Client: My target is a bacterial SRPBCC family protein: MPLTLFQGLTSPEQVLSPHRLAREQIVPIPLECVFDFFADAGNLESITPPWLNFRIVTPRPIEMRQGTLIDYVIRWSGIPLRWRTEIREWNPPHKFVDVQLIGPYRLWHHLHEFEECEVGGKPATRMRDVVHYALPATGVSWLAHDLVVRKDLGRIFDFRRDAIDACFGMKGGDANQRIHAQNNA

My starting binder is this nanobody: EVQLQASGGGLVQAGGSLRLSCAASGRTLKFFSVAWFRQAPGKEREFVTAIAWIDGSTSYTDSVKGRFTISRDNAKNTVYLEMNSLKPEDTAVYYCATVVAGSPSPSYFERFKTYWGQGTQVTVSS

Structure prediction before any mutation:
């Protein structure tokens, strides 16, 4: 497979002050079952908002492991964008990391963590998503761009939270259950 | 992607029985709810019943309770609809649909990405 000599940044340490988005939710399903959901890459389509028209274009079946490449397309504000993701780390059932190799970001690093916990004395899973991202440096309107992108990501992750809650038997998302990640950054 | 193939429709006399099948391919249904919808000529498509794969919980529209039973076969990745005591008003094209959800609530088929199968015709003669 040909690899480009030029790839975007894939580690948060390569950017001085990357933006950070962090979300936490608890689902009343055992850890292994939750991780199995994410081990099927096709399930990403089900938790991505319809307005993005997310489609995986990598031929199936997709075996999830460290180094797996997933290509997909989205339509953002009507504009088709190609995105190549690498699964940079794969540590079932507790953790995986995906990074953008090709796409609209200067940096995209998405940490997924899964921990056992209990709800009402029954096994449950605490899920954490931490995204570090940076936008291309493109001139005087970067603040407006950051505000628009940040709101869009918030809407995307709100939908994702609600879809995951629906998948695991919870009623819609609750914005008040977000963790204090912003205060700890 | 999920592909759904509905089958088992046909012509039956009132009071009779039919069994519909909805076979899924492309992905397992482990995290899905599967529903049957129906559409009579000139009417809106309406919810009939659903089953959540993960725990087998079900929901039914009032007009079919006690007459219709939804079930699943994990090994065949297939959902069945047993229709008994059929009435002429049950005449419709029946569609299976699926959504990533752990509850058989019909609202999830409106809120989230829904995968639809081809319809199968059920005709109940009086």
């Amino acid at each position: 497979m040909p690899l480009t000599l030029f790839q975007g940044l894939t580690s948060p340490e390569q950017v001085l002050s990357p933006h950070r988005l962090a979300r936490e939710q608890i689902v009343p399903i055992p850890l292994e079952c939750v991780f199995d959901f994410f081990a099927d890459a096709g399930n990403l389509e089900s938790i991505t908002p319809p307005w993005l028209n997310f489609r995986i274009v990598t031929p199936r079946p997709i075996e999830m492991r460290q180094g797996t490449l997933i290509d997909y397309v989205i339509r953002w504000s009507g504009i088709p964008l190609r995105w190549r993701t690498e699964i940079r780390e794969w540590n079932p059932p507790h953790k995986f990391v995906d990074v953008q190799l090709i796409g609209p970001y200067r940096l995209w690093h998405h940490l997924h963590e899964f921990e056992e916990c209990e709800v009402g004395g029954k096994p449950a899973t605490r899920m954490r998503d931490v995204v570090h991202y940076a936008l291309p440096a493109t001139g005087v309107s970067w603040l407006a761009h950051d505000l628009v992108v940040r709101k869009d990501l918030g809407r995307i992750f709100d939908f994702r939270r609600d879809a995951i809650d629906a998948c695991f038997g919870m009623k819609g998302g609750d914005a008040n259950q977000r963790i204090h990640a912003q205060n700890n950054a | 992607e999920v592909q759904l193939q509905a089958s088992g429709g046909g012509l039956v006399q009132a009071g009779g029985s039919l069994r519909l099948s909805c076979a899924a391919s492309g992905r397992t249904l482990k995290f899905f709810s599967v529903a049957w919808f129906r559409q009579a000529p000139g009417k809106e498509r309406e919810f009939v019943t659903a089953i959540a794969w993960i725990d087998g919980s079900t929901s039914y529209t009032d007009s079919v309770k006690g007459r219709f039973t939804i079930s699943r076969d994990n090994a065949k990745n297939t959902v069945y609809l047993e229709m008994n005591s059929l009435k002429p008003e049950d005449t419709a094209v029946y569609y299976c649909a699926t959504v990533v959800a752990g509850s058989p609530s019909p609202s999830y088929f409106e809120r989230f990405k829904t995968y639809w199968g081809q319809g199968t015709q059920v005709t109940v003669s009086s």

Where does it sit?

Consultant: Numbering sequentially along each chain, rather than by an antibody scheme, it covers a mostly helical site. Binder Phe31 in CDR1 and Val100 in CDR3 meet a hydrophobic patch around target Phe37 and Cys167. Binder Arg27 reaches a polar edge at target Asn43 and Ser46, while binder Gly102, Tyr108 and Phe112 gather around target Ala166. All structures and binding effects here are computed predictions, not measurements.

Client: Take the best design at each step as the template. Would ordering Val100→Phe give me a better binder?

Consultant: No, a worse one is predicted. Valine fits against target Phe37, Ser46 and Cys167, whereas the mutant cannot be placed reliably. The ring is probably too bulky for that space.

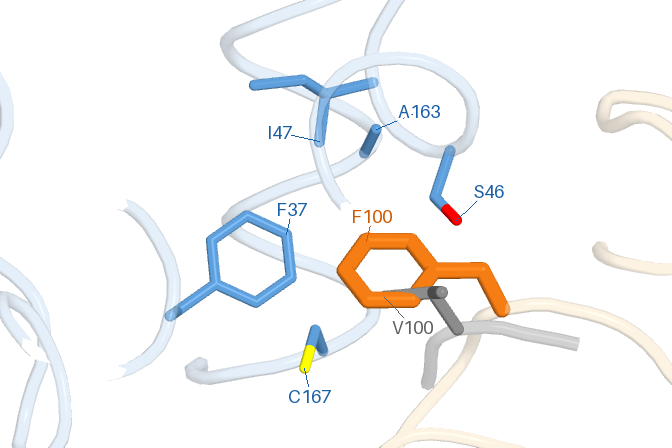
Val100→Phe, with the old side chain gray, the new one orange, and target residues including Phe37, Ser46 and Cys167 blue. In every panel, a dashed line is a polar contact in that particular model; the text counts only contacts that most of the models share.

Client: Would Tyr108→Val be worth keeping?

Consultant: No, predicted binding declines. Tyrosine rests on target Ala166, which the shorter valine apparently cannot reach. The binder shifts, bringing its Ile54 against target Cys33 and Phe168 but taking its Val100 off target Cys167.

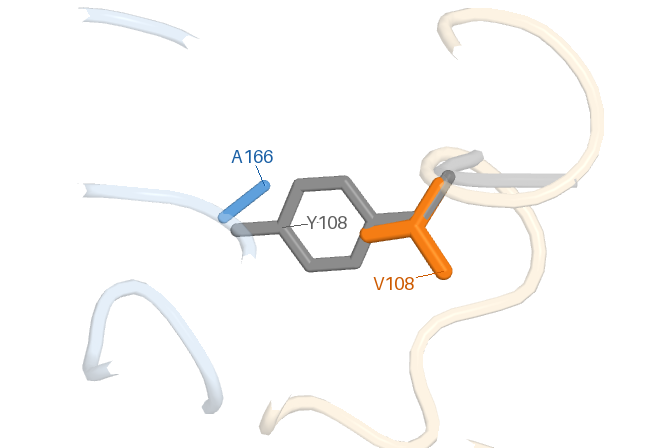
Tyr108→Val near target Ala166, with the old binder overlaid on the new pose.

Client: Is the effect of Val100→Ile with Phe112→Tyr positive, negative or null?

Consultant: Negative, as modelled. Both keep their predecessors' partners, and tyrosine adds a hydrogen bond to the backbone of target Asp162. Binder Phe31 loses target Asp36, but the contacts don't clearly explain the decline.

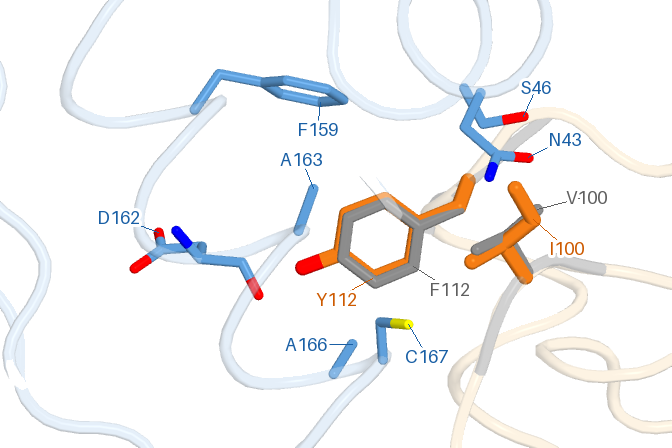
Val100→Ile and Phe112→Tyr near target Ser46, Phe159 and Asp162, with the old binder overlaid on the new pose.

Client: Is binding lower or higher after Gly102→Leu with Tyr108→Val?

Consultant: Much lower, by prediction. The template has backbone hydrogen bonds from its Gly102 to target Ala166 and Cys167; this variant has no dependable pose. Leucine may obstruct that close approach, though Tyr108→Val was already unfavorable alone.

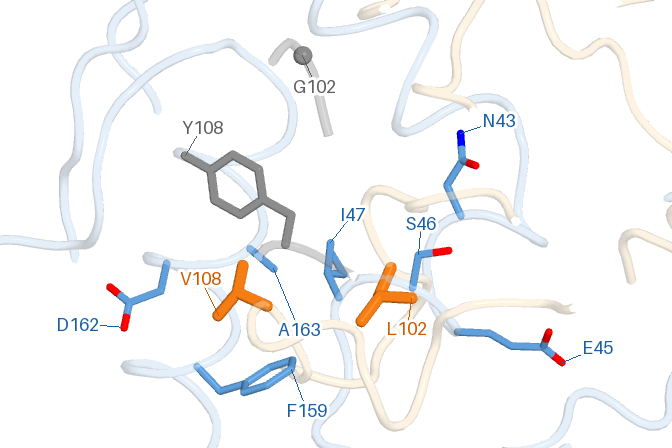
Gly102→Leu and Tyr108→Val overlaid on the template's pose, with target Ser46, Phe159 and Ala163.

Client: So if I introduce Phe31→Val and Ile54→Phe, does binding go down?

Consultant: Yes, it is expected to drop sharply, and the placement becomes uncertain. Binder Phe31 nestles among target Cys33, Asp36, Phe37, Cys167 and Phe168, while binder Ile54 in CDR2 only grazes target Ile29. Removing that well-packed ring is a plausible cause, but the mutations aren't separated.

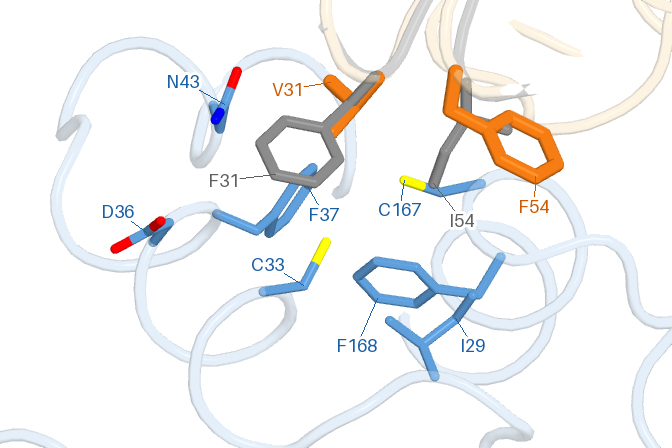
Phe31→Val and Ile54→Phe overlaid on the template's pose, with target Ile29, Phe37 and Phe168.

Client: Would ordering Tyr108→Asp give me a better binder than I have now?

Consultant: No, it is computed to be worse. Where tyrosine lies against target Ala166, aspartate hardly reaches it, and binder Phe31 also loses target Asp36. A short, charged side chain is probably a poor replacement for a ring covering a nonpolar methyl group.

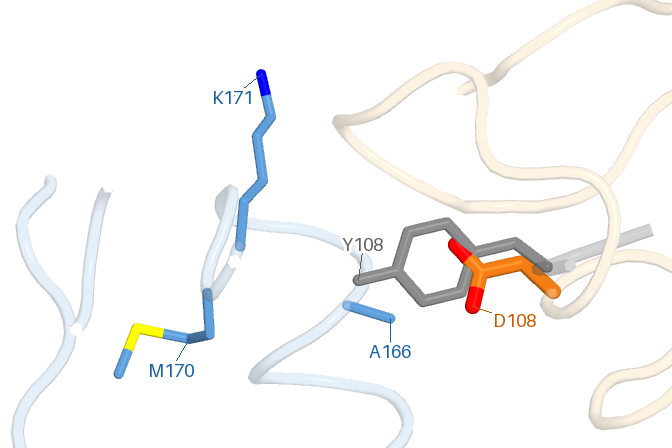
Tyr108→Asp near target Ala166, Met170 and Lys171.

Client: If Ala101→Met were adopted, would it be worth keeping?

Consultant: No, modelled binding declines with it. This CDR3 alanine just brushes target Ala166 and Cys167, and methionine leaves no trustworthy arrangement to inspect. A long side chain may crowd the neighboring backbone hydrogen bonds.

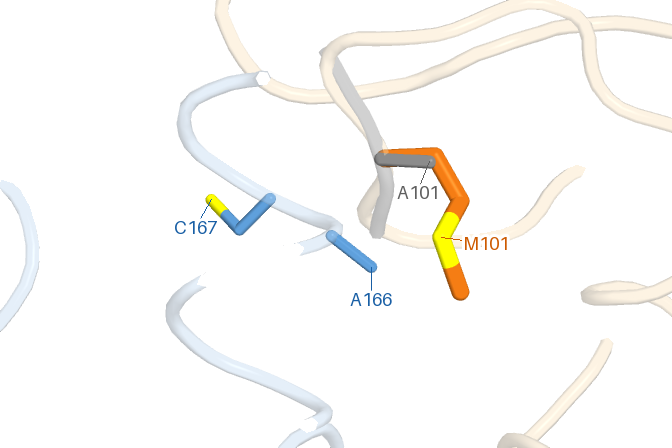
Ala101→Met beside target Ala166 and Cys167.

Client: Is the effect of Arg27→Lys with Gly102→Ala positive, negative or null?

Consultant: Negative, in the prediction. Binder Arg27 hydrogen-bonds to target Asn43, Ser46 and the backbone of Gly42, while binder Gly102 lies close against the target's backbone. The variant's position is uncertain, so I can only suggest that even an added methyl is awkward at 102.

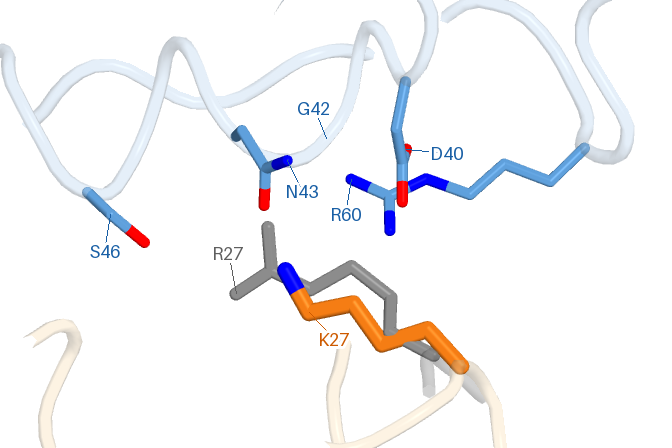
Arg27→Lys overlaid on the template's pose, with target Gly42, Asn43, Ser46 and Arg60.

Client: Is binding lower or higher after Arg27→Lys with Phe32→Asp?

Consultant: Neither; it is predicted to be essentially the same, so the template stays. Lysine keeps only the hydrogen bond to target Asn43, and aspartate loses phenylalanine's faint contact with that residue. New interactions may compensate: binder Asp55 forms a salt bridge with target Lys171, binder Tyr115 hydrogen-bonds to target Glu45, and the backbone of binder Gly26 bonds to target Arg60.

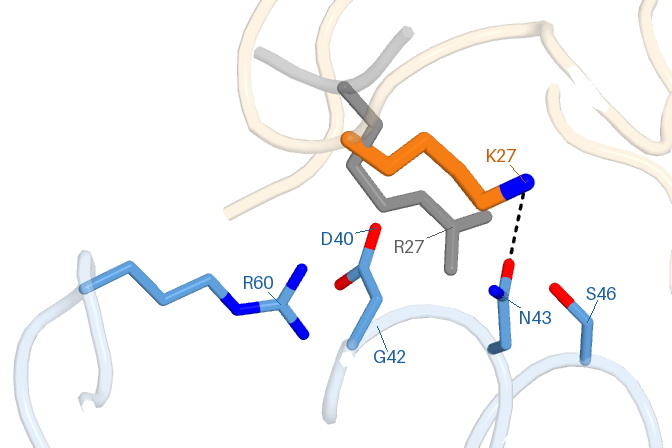
Arg27→Lys near target Gly42, Asn43, Ser46 and Arg60.

Client: So if I introduce Arg27→Lys with Ala101→Val, does binding go down?

Consultant: Yes, a steep drop is predicted, with no reliable pose. Lysine was tolerated in the previous step, though with a different partner, so suspicion falls on valine. Its branched side chain may not fit where alanine skims target Ala166 and Cys167.

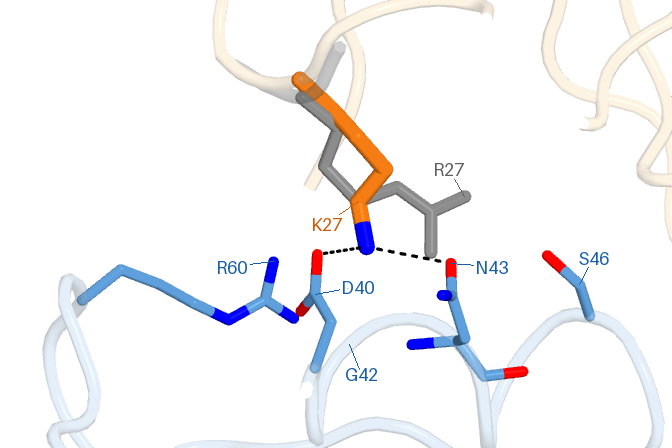
Arg27→Lys with target Asp40, Gly42, Asn43 and Ser46.

Client: Would ordering Val100→Ile with Ala101→Gly give me a better binder?

Consultant: Yes, a better one is predicted, and it becomes the template. Isoleucine keeps target Ser46 but loses valine's packing with target Phe37 and Cys167. Glycine, like alanine, only brushes target Ala166 and Cys167, and binder Phe31 loses target Asp36. These contacts don't account for the gain. Glycine may let the loop settle around the larger isoleucine, but neither mutation can be credited alone.

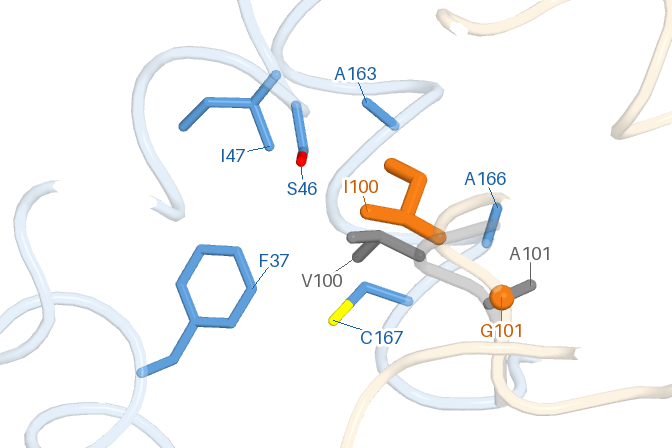
Val100→Ile and Ala101→Gly near target Phe37, Ser46, Ala166 and Cys167.

Client: Would Phe112→Asn with Lys113→Val be worth keeping?

Consultant: No, computed binding declines severely, and the binder can't be positioned with confidence. Its Phe112 covers target Phe159, Asp162, Ala163 and Ala166 along one helix face, whereas its Lys113 only skirts target Glu45 and Phe54. Trading the ring for a small polar amide seems the likelier cause.

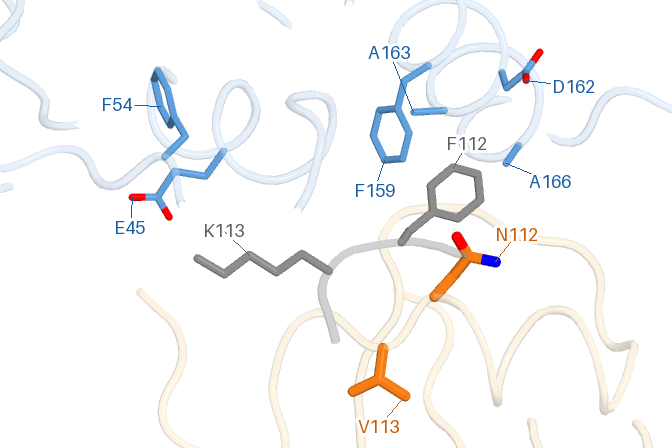
Phe112→Asn and Lys113→Val overlaid on the template's pose, with target Glu45, Phe54, Phe159 and Ala163.

Client: Is the effect of Ser103→Asn with Phe112→Tyr positive, negative or null?

Consultant: Positive, as modelled, and both join the template. Tyrosine keeps the ring against target Phe159, Ala163 and Ala166 and hydrogen-bonds to the backbone of target Asp162. Asparagine just reaches target Met170 and Lys171, where serine had no consistent partner, and binder Phe32 now leans on target Ser46. Tyrosine made the same bond in an earlier, unfavorable pair, so the gain may depend on asparagine or the surrounding loop.

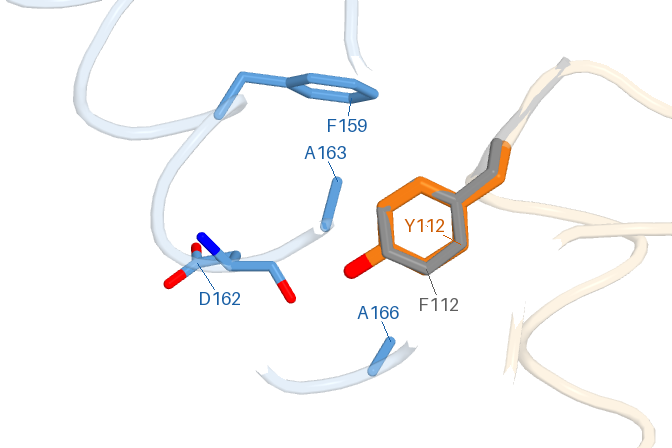
Phe112→Tyr against target Phe159, Asp162, Ala163 and Ala166.

Client: Is binding lower or higher after Gly101→Leu with Gly102→Met?

Consultant: Far lower, by prediction. Leucine presses on target Ala166, and methionine reaches target Ile29, Cys167 and Phe168, its backbone bond moving from Ala166 to Cys167. The binder shifts: its Phe31 trades target Cys167 and Phe168 for Asp36, and its Arg27 loses target Ser46. Methionine seems to take the ring's place, and new salt bridges from binder Arg27 and Lys30 to target Asp40 and Asp36, respectively, apparently can't compensate.

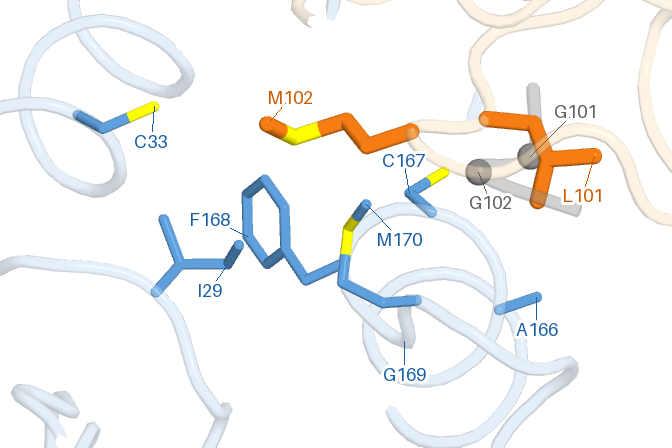
Gly101→Leu and Gly102→Met near target Ile29, Ala166, Cys167 and Phe168.

Client: So if I introduce Gly102→His and Lys113→Arg, does binding go down?

Consultant: Yes, it is expected to fall a long way. Histidine keeps the backbone bond to target Ala166, adds a hydrogen bond to the backbone of Cys167, and lies against Cys167 and Phe168. Arginine engages target Glu45 and Phe54 more closely than lysine, while binder Ile100 trades target Ala163 for Phe37. The contacts don't explain the loss; the loop may need a backbone shape that glycine adopts most easily.

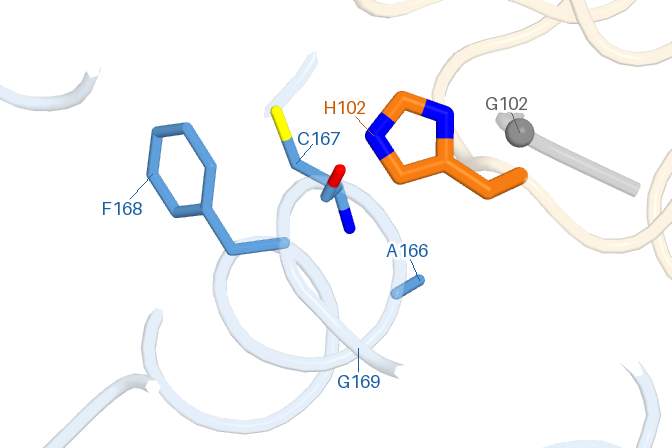
Gly102→His beside target Ala166, Cys167 and Phe168.

Client: Would ordering Arg27→Ser with Phe31→Thr give me a better binder?

Consultant: No, a much worse one is predicted, without a dependable pose. Serine is probably too short for arginine's hydrogen bonds to target Gly42, Asn43 and Ser46, and threonine too small and polar to cover target Phe37, Cys167 and Phe168. Either loss could contribute.

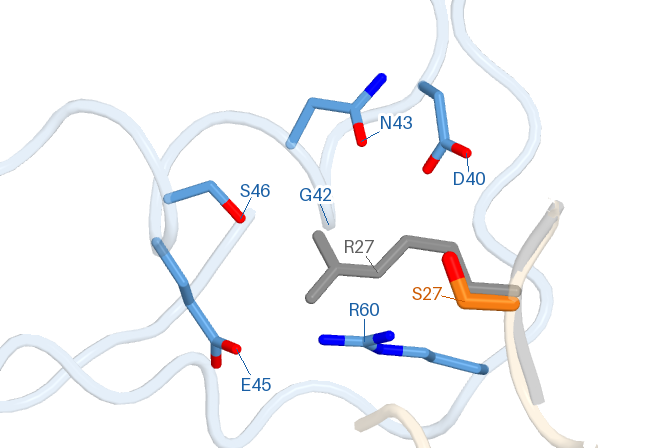
Arg27→Ser overlaid on the template's pose, with target Gly42, Asn43 and Ser46.

Client: If Val34→Thr were adopted, would it be worth keeping?

Consultant: Yes, predicted binding improves, and it enters the template. Neither residue makes lasting contact with the target, so the effect is probably indirect, through the shape of CDR1. Binder Phe31 gains target Ile29, and binder Arg27 no longer sits close to the positive charge of target Arg60.

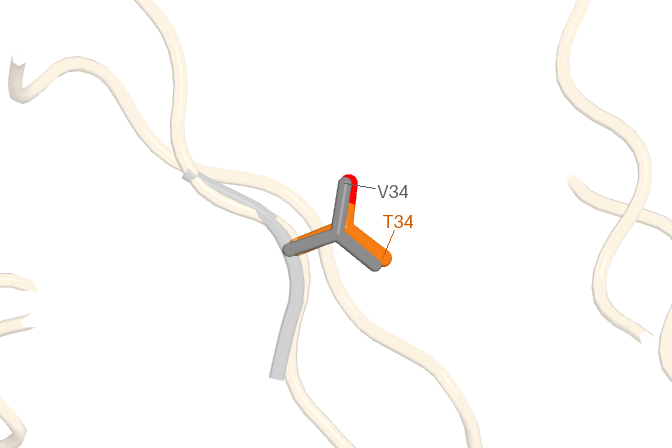
Val34→Thr, with no target residue near enough to be drawn.

Client: Which design is best overall?

Consultant: That one, carrying Val34→Thr, Val100→Ile, Ala101→Gly, Ser103→Asn and Phe112→Tyr. It is predicted to bind far better than the start, with a confidently modelled interface. Its sequence is: EVQLQASGGGLVQAGGSLRLSCAASGRTLKFFSTAWFRQAPGKEREFVTAIAWIDGSTSYTDSVKGRFTISRDNAKNTVYLEMNSLKPEDTAVYYCATVIGGNPSPSYFERYKTYWGQGTQVTVSS

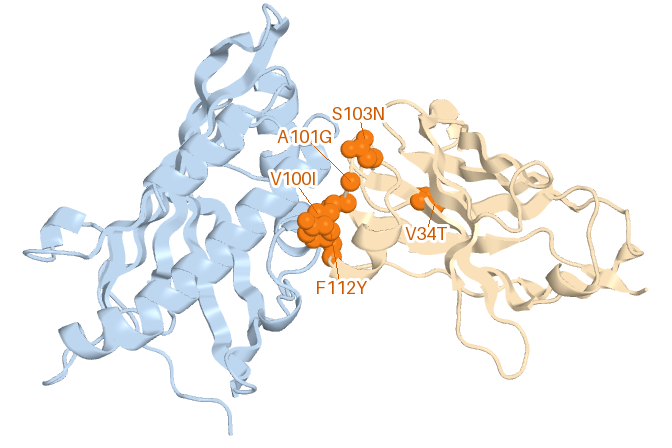
The final complex, with the target pale blue, the binder pale orange and the side chains that differ from the start as orange spheres.

Client: What does this target want from a binder?

Consultant: The predictions favor an aromatic ring at binder position 31 against target Ile29, Phe37, Cys167 and Phe168, and a medium-sized aliphatic residue at 100, where isoleucine ends up against target Ser46, Ala163 and Cys167. They favor glycines at binder 101 and 102, with the latter's backbone bonded to target Ala166. Rings at binder 108 and 112, both tyrosines here, cover the target helix from Phe159 to Ala166.

At the polar edges, binder Arg27 hydrogen-bonds to target Gly42, Asn43 and Ser46, though lysine is tolerated in one pairing. Binder Arg111 forms a salt bridge with target Asp162 and binder Tyr115 bonds to target Ser46, but no step varies them.

The predictions disfavor a ring at binder 100, larger side chains at 101 or 102, and small replacements for the rings at 31, 108 and 112, although several of these lessons rest on paired mutations.